Interviewer: This site mixes oily side chains with charged ones and exposed backbone, so a binder must cover nonpolar surface without stranding polar groups away from water. The target is a MarR family DNA-binding transcriptional regulator from Bacillota.

Its sequence is: MEYDYREAMKLENQLCFPLYAAARAVTGAYTPYLKALDLTYTQYIVLLVLWEKDGVTVGEICKKLMLDSGTLSPLLKKMKTLGYIVKQHSTDDERAVFIYLTEQGKALQEKAKDIPFKVGQCVKISPEKAKQLYSLLYELLGSNFEL

The starting minibinder, 87 residues long, is: NSPDSPNSGLNFNMWMMEHSLAKQQEREARGMSPEERAEDARAAETLLSLANEELRQLEAAGDPALAGDIAAVRELRRQIEEFLARQ

Folding the sequences together gives this model.
Amino acid sequence: MEYDYREAMKLENQLCFPLYAAARAVTGAYTPYLKALDLTYTQYIVLLVLWEKDGVTVGEICKKLMLDSGTLSPLLKKMKTLGYIVKQHSTDDERAVFIYLTEQGKALQEKAKDIPFKVGQCVKISPEKAKQLYSLLYELLGSNFEL
Amino acid sequence: NSPDSPNSGLNFNMWMMEHSLAKQQEREARGMSPEERAEDARAAETLLSLANEELRQLEAAGDPALAGDIAAVRELRRQIEEFLARQ
């Protein structure tokens, strides 16, 4: 019994493609609102973490956003250059780097406060299907990938 | 393809409001600290404002096909108001 790669390689038979395309489409809905603030989506989700709780470690941000430090470090460097955050080494553990919002970074929250609701209006889905999708996505992330 | 979806006029914000309220109700059932109660009361007032805005937009469209969507948001609003009344 041989693997039929021709059927497996058809785009319509790919589960991974609609997952990728949906993620791109939904995060892409942020673009007009984030461009007005000179932010990328990944910078925005870092700010979401910090707006909820200021003064968190780089490791905590990595865990919350499911990003590795190699991805997060240049992101944070750019945000520091933009004046939104500062880094502070821990006096108890020099390897622990704490991230704090500047006054400018704190002030961005007010400018961004309506973005989640405006983007949400662009994504048509029944609440029942959205609940199922949310559950399945986190099940997939928890069961198959290091978190 | 779902052209016949009964909730095609609803959006991601309906899920967000339902999800937030469900989490508040779970914390209420397990017992909330005074701080959690204050945070959830503020969050529920925000949910009420959002539900009212969704209703305004749906009702302003004047589309009879949205009657089910309007009823769903009104039911959610009633549940938010009941939660607030217990706080």

How do they meet?

Designer: The binder's first helix and the loop before it lie against a target loop and its flanking helices, while its second helix reaches the target's Phe117 and Gln121. Every residue we mention above 100 is the target's. All structures and outcomes here are computed, not measured, and real binding may differ.

Interviewer: Each trial is compared with the parent, the best design so far. Does the Q57S variant bind less well?

Designer: The binder's Gln57, in the second helix, hydrogen-bonds to the target's Gln121. The variant is predicted to bind just as well. Serine makes no lasting contact, suggesting that this bond adds little. The parent stays.

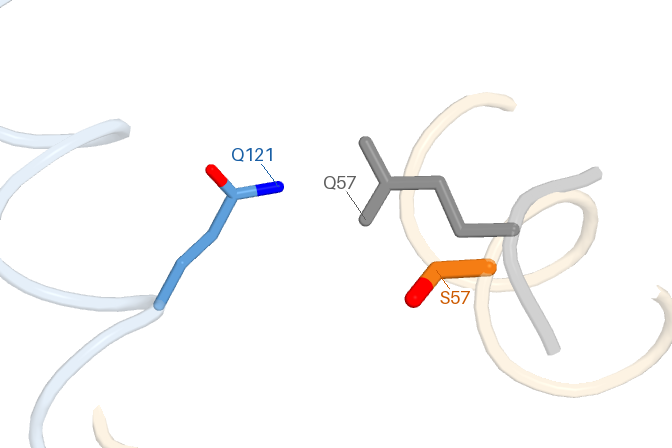
Q57S beside the target's Gln121, with the old side chain gray, the new one orange and target residues blue. In every panel, a dashed line is a polar contact in that particular model; a bond that most other predictions lack is treated as absent in the text.

Interviewer: My colleague thinks W15M binds more poorly. Is that true?

Designer: Trp15, in the first helix, rests against the target's Ala130, Lys131 and Tyr134. The prediction agrees with your colleague. The variant cannot be placed reliably, perhaps because flexible methionine is a poor replacement for a flat ring.

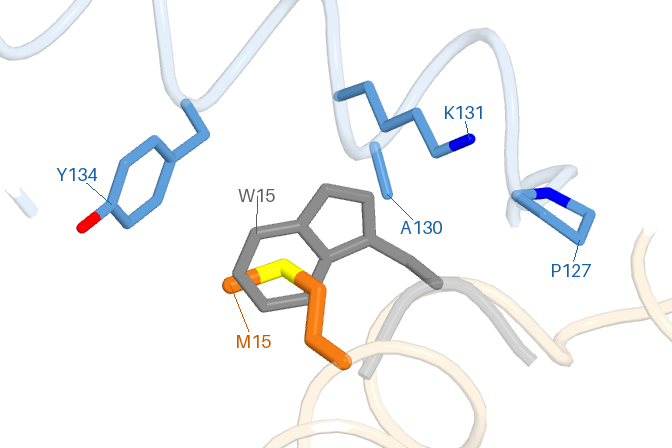
W15M with the target's Pro127, Ala130, Lys131 and Tyr134.

Interviewer: Does E54G disrupt association?

Designer: Glu54, in the second helix, only grazes the target's Phe117. Yes, predicted association weakens. No dependable arrangement emerges, so contacts cannot explain it, but glycine may loosen the helix.

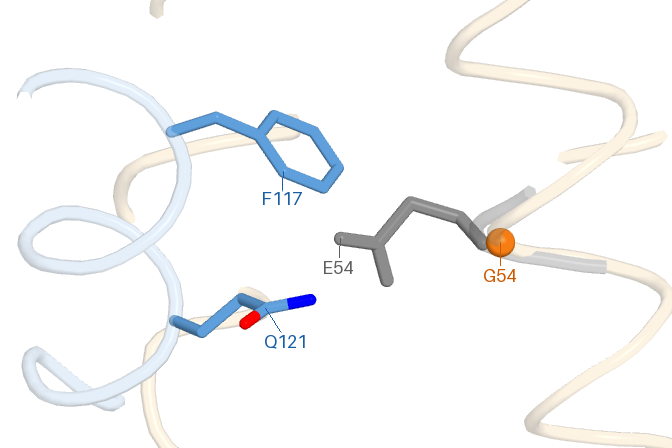
E54G, laid onto the parent's pose, near the target's Phe117 and Gln121.

Interviewer: With L50W, should we expect improvement?

Designer: Leu50, also in the second helix, leans on the target's Phe117. Yes, improvement is expected, and this becomes the parent. Tryptophan keeps that contact and hydrogen-bonds to Asp114, while the binder's Trp15 gains Pro127 and its Met16 gains Pro116. A broad ring carrying an NH plausibly suits a nonpolar patch edged by an acid.

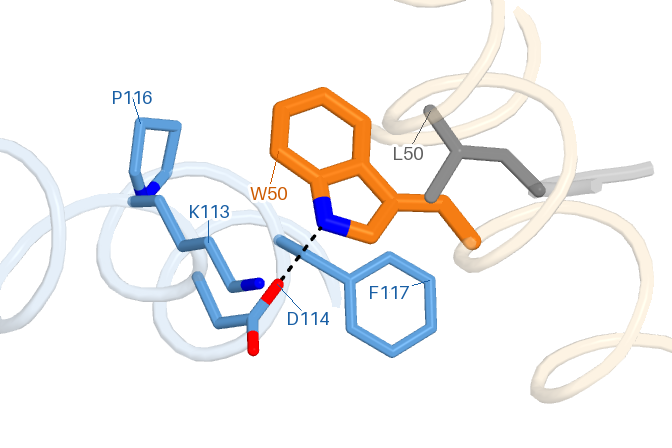
L50W with the target's Lys113, Asp114, Pro116 and Phe117.

Interviewer: Suppose W15F is introduced. What happens?

Designer: Trp15 now touches the target's Pro127, Ala130, Lys131 and Tyr134. Predicted binding hardly changes, and the parent stays. Phenylalanine loses only Pro127, so a smaller aromatic ring seems sufficient where methionine is not.

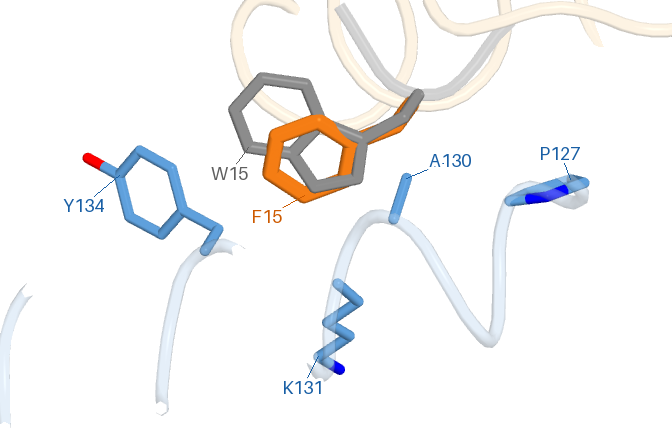
W15F with the target's Pro127, Ala130, Lys131 and Tyr134.

Interviewer: Does F12L impair binding?

Designer: Phe12, in the first helix, sits against the target's Gly120, Val123, Ile125 and Ala130, with backbone hydrogen bonds to Gly120 and Val123. No, predicted binding improves, and Leu12 is carried forward. It keeps all of these except Ala130, although the binder's Met16 leaves Pro116 and Trp50 loses its bond to Asp114. Leucine may fit the loop more comfortably, but the contacts alone don't explain the gain.

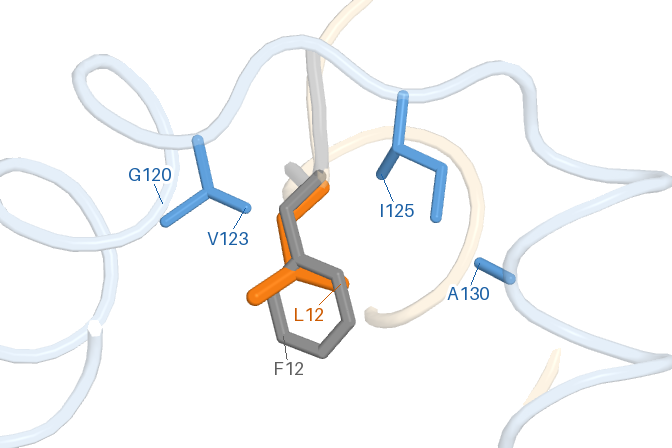
F12L with the target's Gly120, Val123, Ile125 and Ala130.

Interviewer: Does the N13L variant bind less well than this parent?

Designer: Asn13, in the first helix, touches the target's Phe117 and Gly120 and hydrogen-bonds to the Phe117 backbone. No, modelled binding is similar, and the parent stays. Leucine touches both but trades that bond for a backbone bond to Gly120. Elsewhere, Met16 regains Pro116, Glu54 bonds to Gln121 and Asn11 leaves Gly120. The gains may offset the losses.

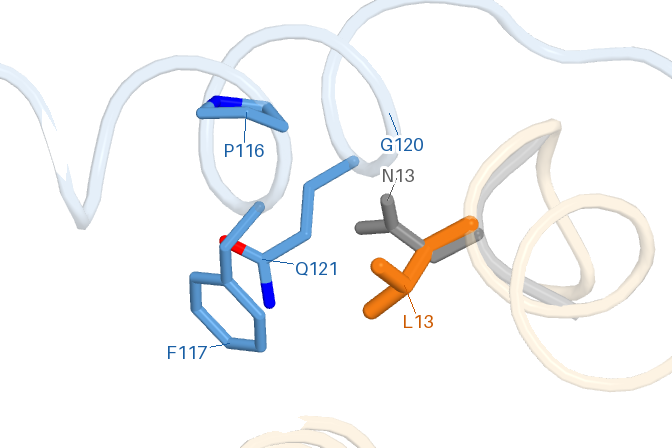
N13L with the target's Pro116, Phe117, Gly120 and Gln121.

Interviewer: My colleague expects poorer binding from E53Y. What is your opinion?

Designer: Glu53, in the second helix, lies against the target's Phe117. Predicted binding is indeed far poorer. Tyrosine still meets Phe117 and the binder's Glu18 reaches Pro127, but Trp50 loses contact with Pro116 and Gln57 loses its bond to Gln121. The bulky ring may shift the helix.

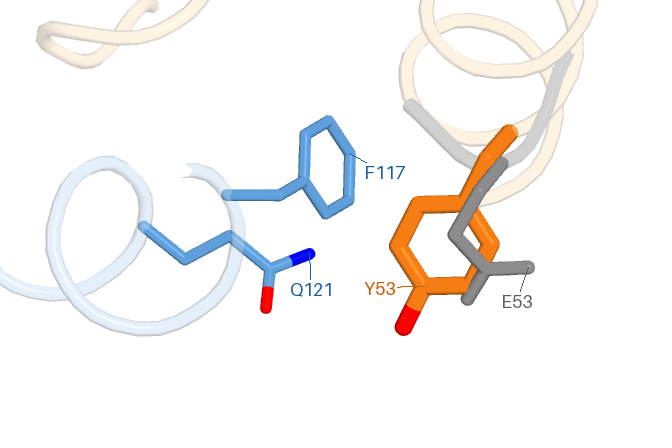
E53Y near the target's Phe117 and Gln121.

Interviewer: Does N11D disrupt association?

Designer: Asn11, in the binder's loop, touches the target's Gly120, Gln121 and Lys124. No, computed association is essentially unaffected, and Asn11 stays. Aspartate keeps those contacts and adds a salt bridge to Lys124, whose benefit may be cancelled by the cost of shedding water.

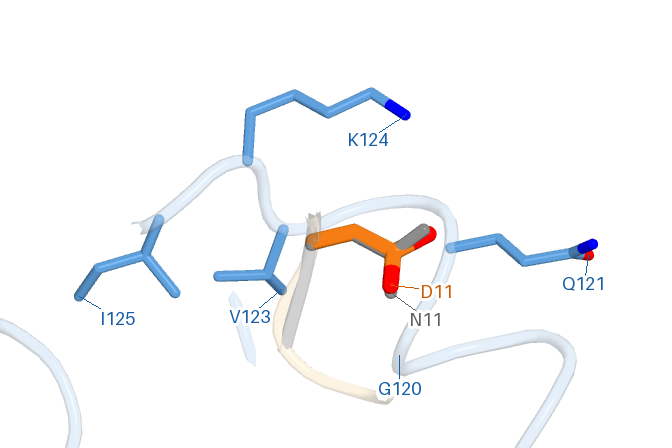
N11D with the target's Gly120, Gln121 and Lys124.

Interviewer: Should we expect N11Q to improve the binder?

Designer: It replaces the same asparagine, against Gly120, Gln121 and Lys124. No, expect a decline. Glutamine keeps only Gln121. The binder's Asn13 loses its bond to Phe117, instead bonding to Gly120 through its backbone and touching Gln121, while Met16 gains Pro116. Since aspartate is tolerated, the extra length is the likely problem.

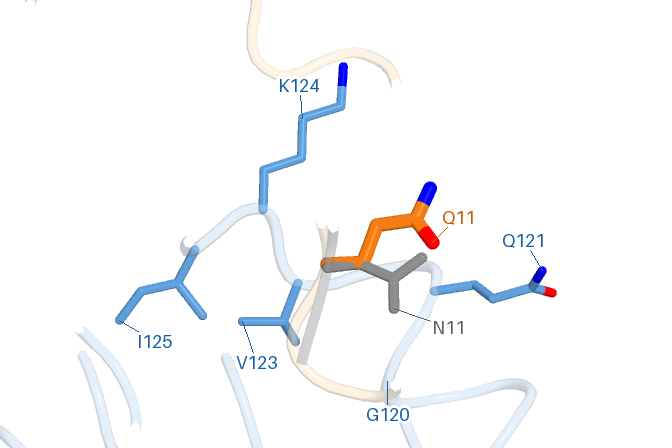
N11Q with the target's Gly120, Gln121 and Lys124.

Interviewer: Suppose W15F is introduced now that the parent has Leu12. What happens?

Designer: Trp15 still touches the target's Pro127, Ala130, Lys131 and Tyr134. Little change is predicted, and tryptophan stays. Again only Pro127 is lost, suggesting that the ring matters mainly against the others.

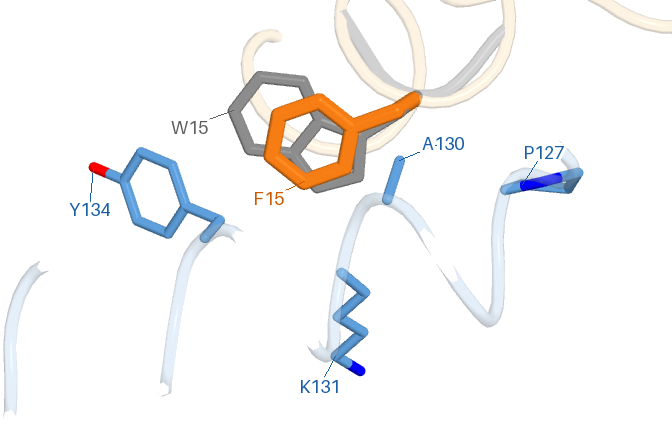
W15F in the Leu12 parent, with the target's Pro127, Ala130, Lys131 and Tyr134.

Interviewer: Does L10F impair binding?

Designer: Leu10, in the binder's loop, rests on the target's Pro127. No, predicted binding is left intact, and the parent stays. Phenylalanine meets the same proline, while Trp50 slips off Pro116. The larger side chain apparently finds nothing more to hold.

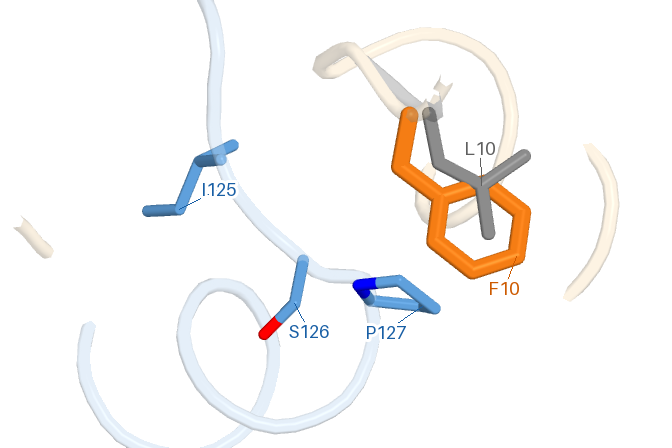
L10F with the target's Ile125, Ser126 and Pro127.

Interviewer: Does the W50V variant bind less well?

Designer: Trp50 covers the target's Pro116 and Phe117 in this parent. Yes, it is predicted to bind less well. Valine keeps only Phe117, though the binder's Glu18 gains Pro127. It is probably too short to span the patch.

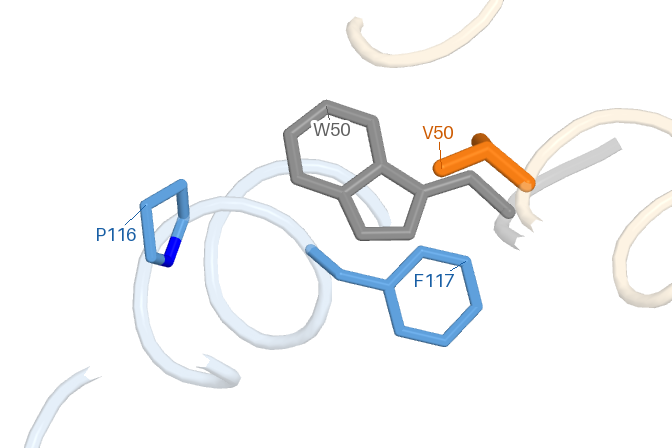
W50V with the target's Pro116 and Phe117.

Interviewer: Is W50Y a poorer binder than the parent, as my colleague suspects?

Designer: The same tryptophan over Pro116 and Phe117 is replaced. Yes, predicted binding is poorer. Tyrosine also misses Pro116, although the binder's Leu10 gains a backbone bond to Ile125. Tryptophan's size and shape seem to matter beyond its being aromatic.

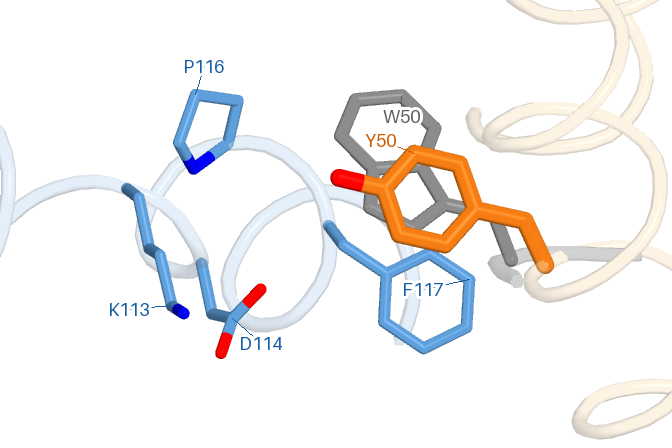
W50Y with the target's Lys113, Asp114, Pro116 and Phe117.

Interviewer: Does E54M disrupt association?

Designer: Glu54 just brushes the target's Phe117 and Gln121. No, association is predicted to strengthen, and this becomes the parent. Methionine itself only skims Phe117, but Met16 regains Pro116 and Trp50 regains its bond to Asp114. The benefit may be indirect: methionine removes a charge beside nonpolar surface and, unlike glycine, favors a helix.

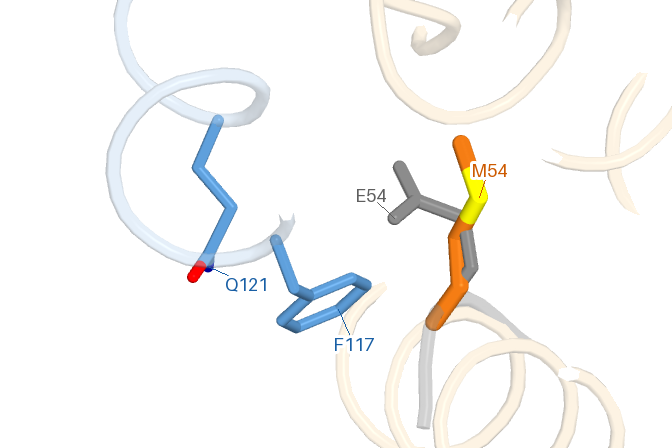
E54M near the target's Phe117 and Gln121.

Interviewer: With N13M, should we expect improvement?

Designer: Asn13 still touches the target's Phe117 and Gly120 and bonds to the Phe117 backbone. No, expect a steep decline. Methionine touches both and swaps that bond for a backbone bond to Gly120. Leucine makes the same swap harmlessly in an earlier parent, so the lost bond cannot be the whole explanation. Side-chain shape, or the absence of compensating contacts here, may matter.

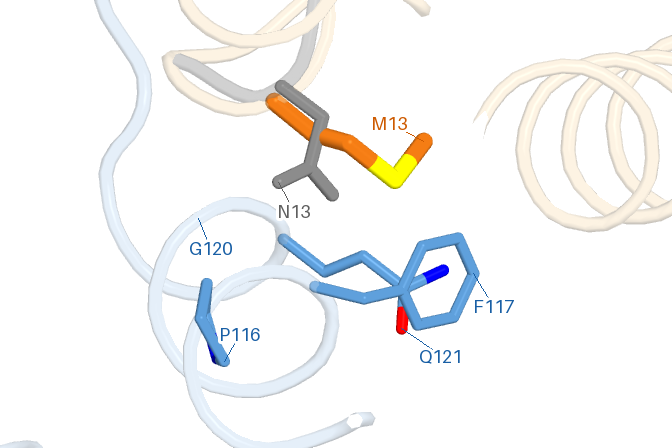
N13M with the target's Pro116, Phe117, Gly120 and Gln121.

Interviewer: Suppose L12F is introduced into this parent. What happens?

Designer: Leu12 nestles against the target's Gly120, Val123 and Ile125, with a backbone bond to Val123. Binding is predicted to weaken. Phenylalanine adds Ala130, and its backbone bond moves to Ile125. The binder's His19 gains a hydrogen bond to Tyr134, while Asn11 leaves Gln121. Leucine is thus preferred in both settings, perhaps because the ring changes how the backbones align.

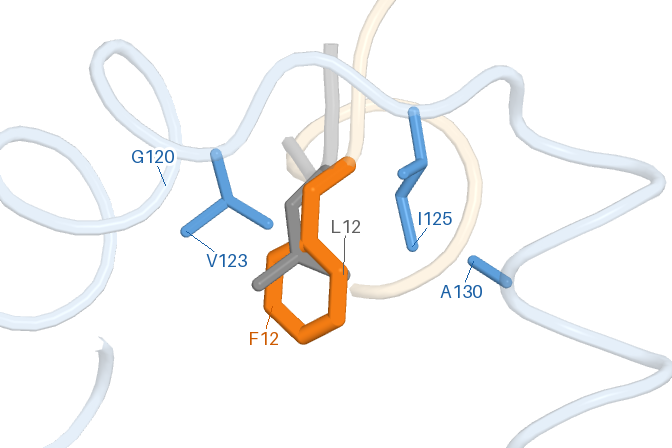
L12F with the target's Gly120, Val123, Ile125 and Ala130.

Interviewer: Does N13H impair binding?

Designer: This again replaces the asparagine beside Gly120 that bonds to the Phe117 backbone. Yes, predicted binding is severely impaired. There is no trustworthy placement to inspect, but a rigid ring may fit badly so near the target's backbone.

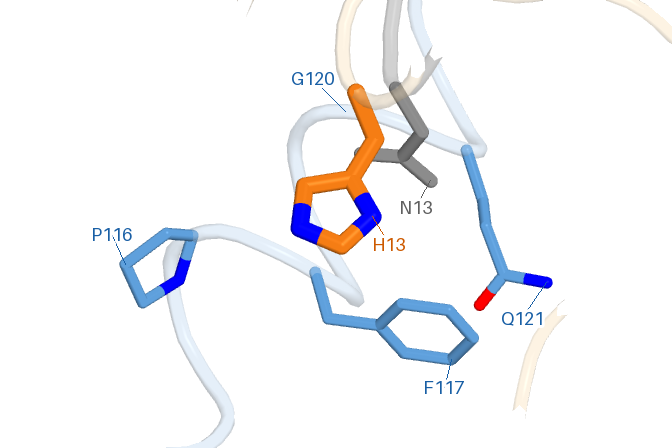
N13H with the target's Pro116, Phe117, Gly120 and Gln121.

Interviewer: Does the L12N variant bind less well?

Designer: Leu12 contacts the target's Gly120, Val123 and Ile125. Yes, it is predicted to bind far less well. Asparagine keeps those neighbors, with backbone bonds to Gly120 and Val123, but Met16 loses Pro116 and Trp50 loses its bond to Asp114. Burying a polar amide against valine and isoleucine is probably costly.

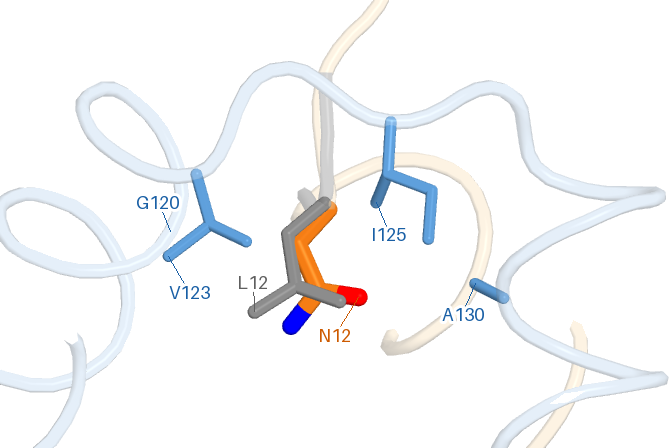
L12N with the target's Gly120, Val123, Ile125 and Ala130.

Interviewer: Which design is best overall?

Designer: The one carrying the substitutions F12L, L50W and E54M. It is predicted to bind far better than the start, and its interface is modelled with confidence.

Its sequence is: NSPDSPNSGLNLNMWMMEHSLAKQQEREARGMSPEERAEDARAAETLLSWANEMLRQLEAAGDPALAGDIAAVRELRRQIEEFLARQ

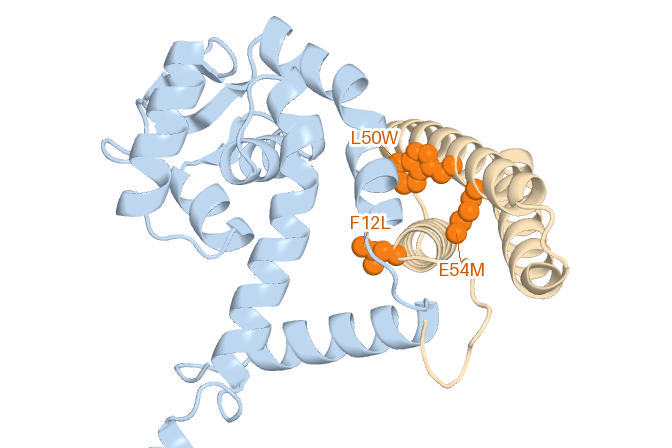
The whole final complex, with the target pale blue, the binder pale orange and side chains that differ from the start as orange spheres.

Interviewer: What does this target want from a binder?

Designer: The predictions favor well-fitted nonpolar side chains: leucine at binder position 12 against the target's Val123 and Ile125, tryptophan or phenylalanine at 15 against Ala130, Lys131 and Tyr134, and tryptophan at 50 across Pro116 and Phe117, within reach of Asp114. In support, they favor methionine at 54, a short asparagine or aspartate at 11, and asparagine at 13, although leucine is tolerated there in one parent. Positions 10 and 57 each accept the substitution tried.

They disfavor asparagine or phenylalanine at 12, methionine or histidine at 13, methionine at 15, smaller residues at 50, glutamine at 11, tyrosine at 53 and glycine at 54. An extra salt bridge or contact does not by itself improve predicted binding, which seems to depend more on matching each side chain's shape and polarity to the surface beneath it.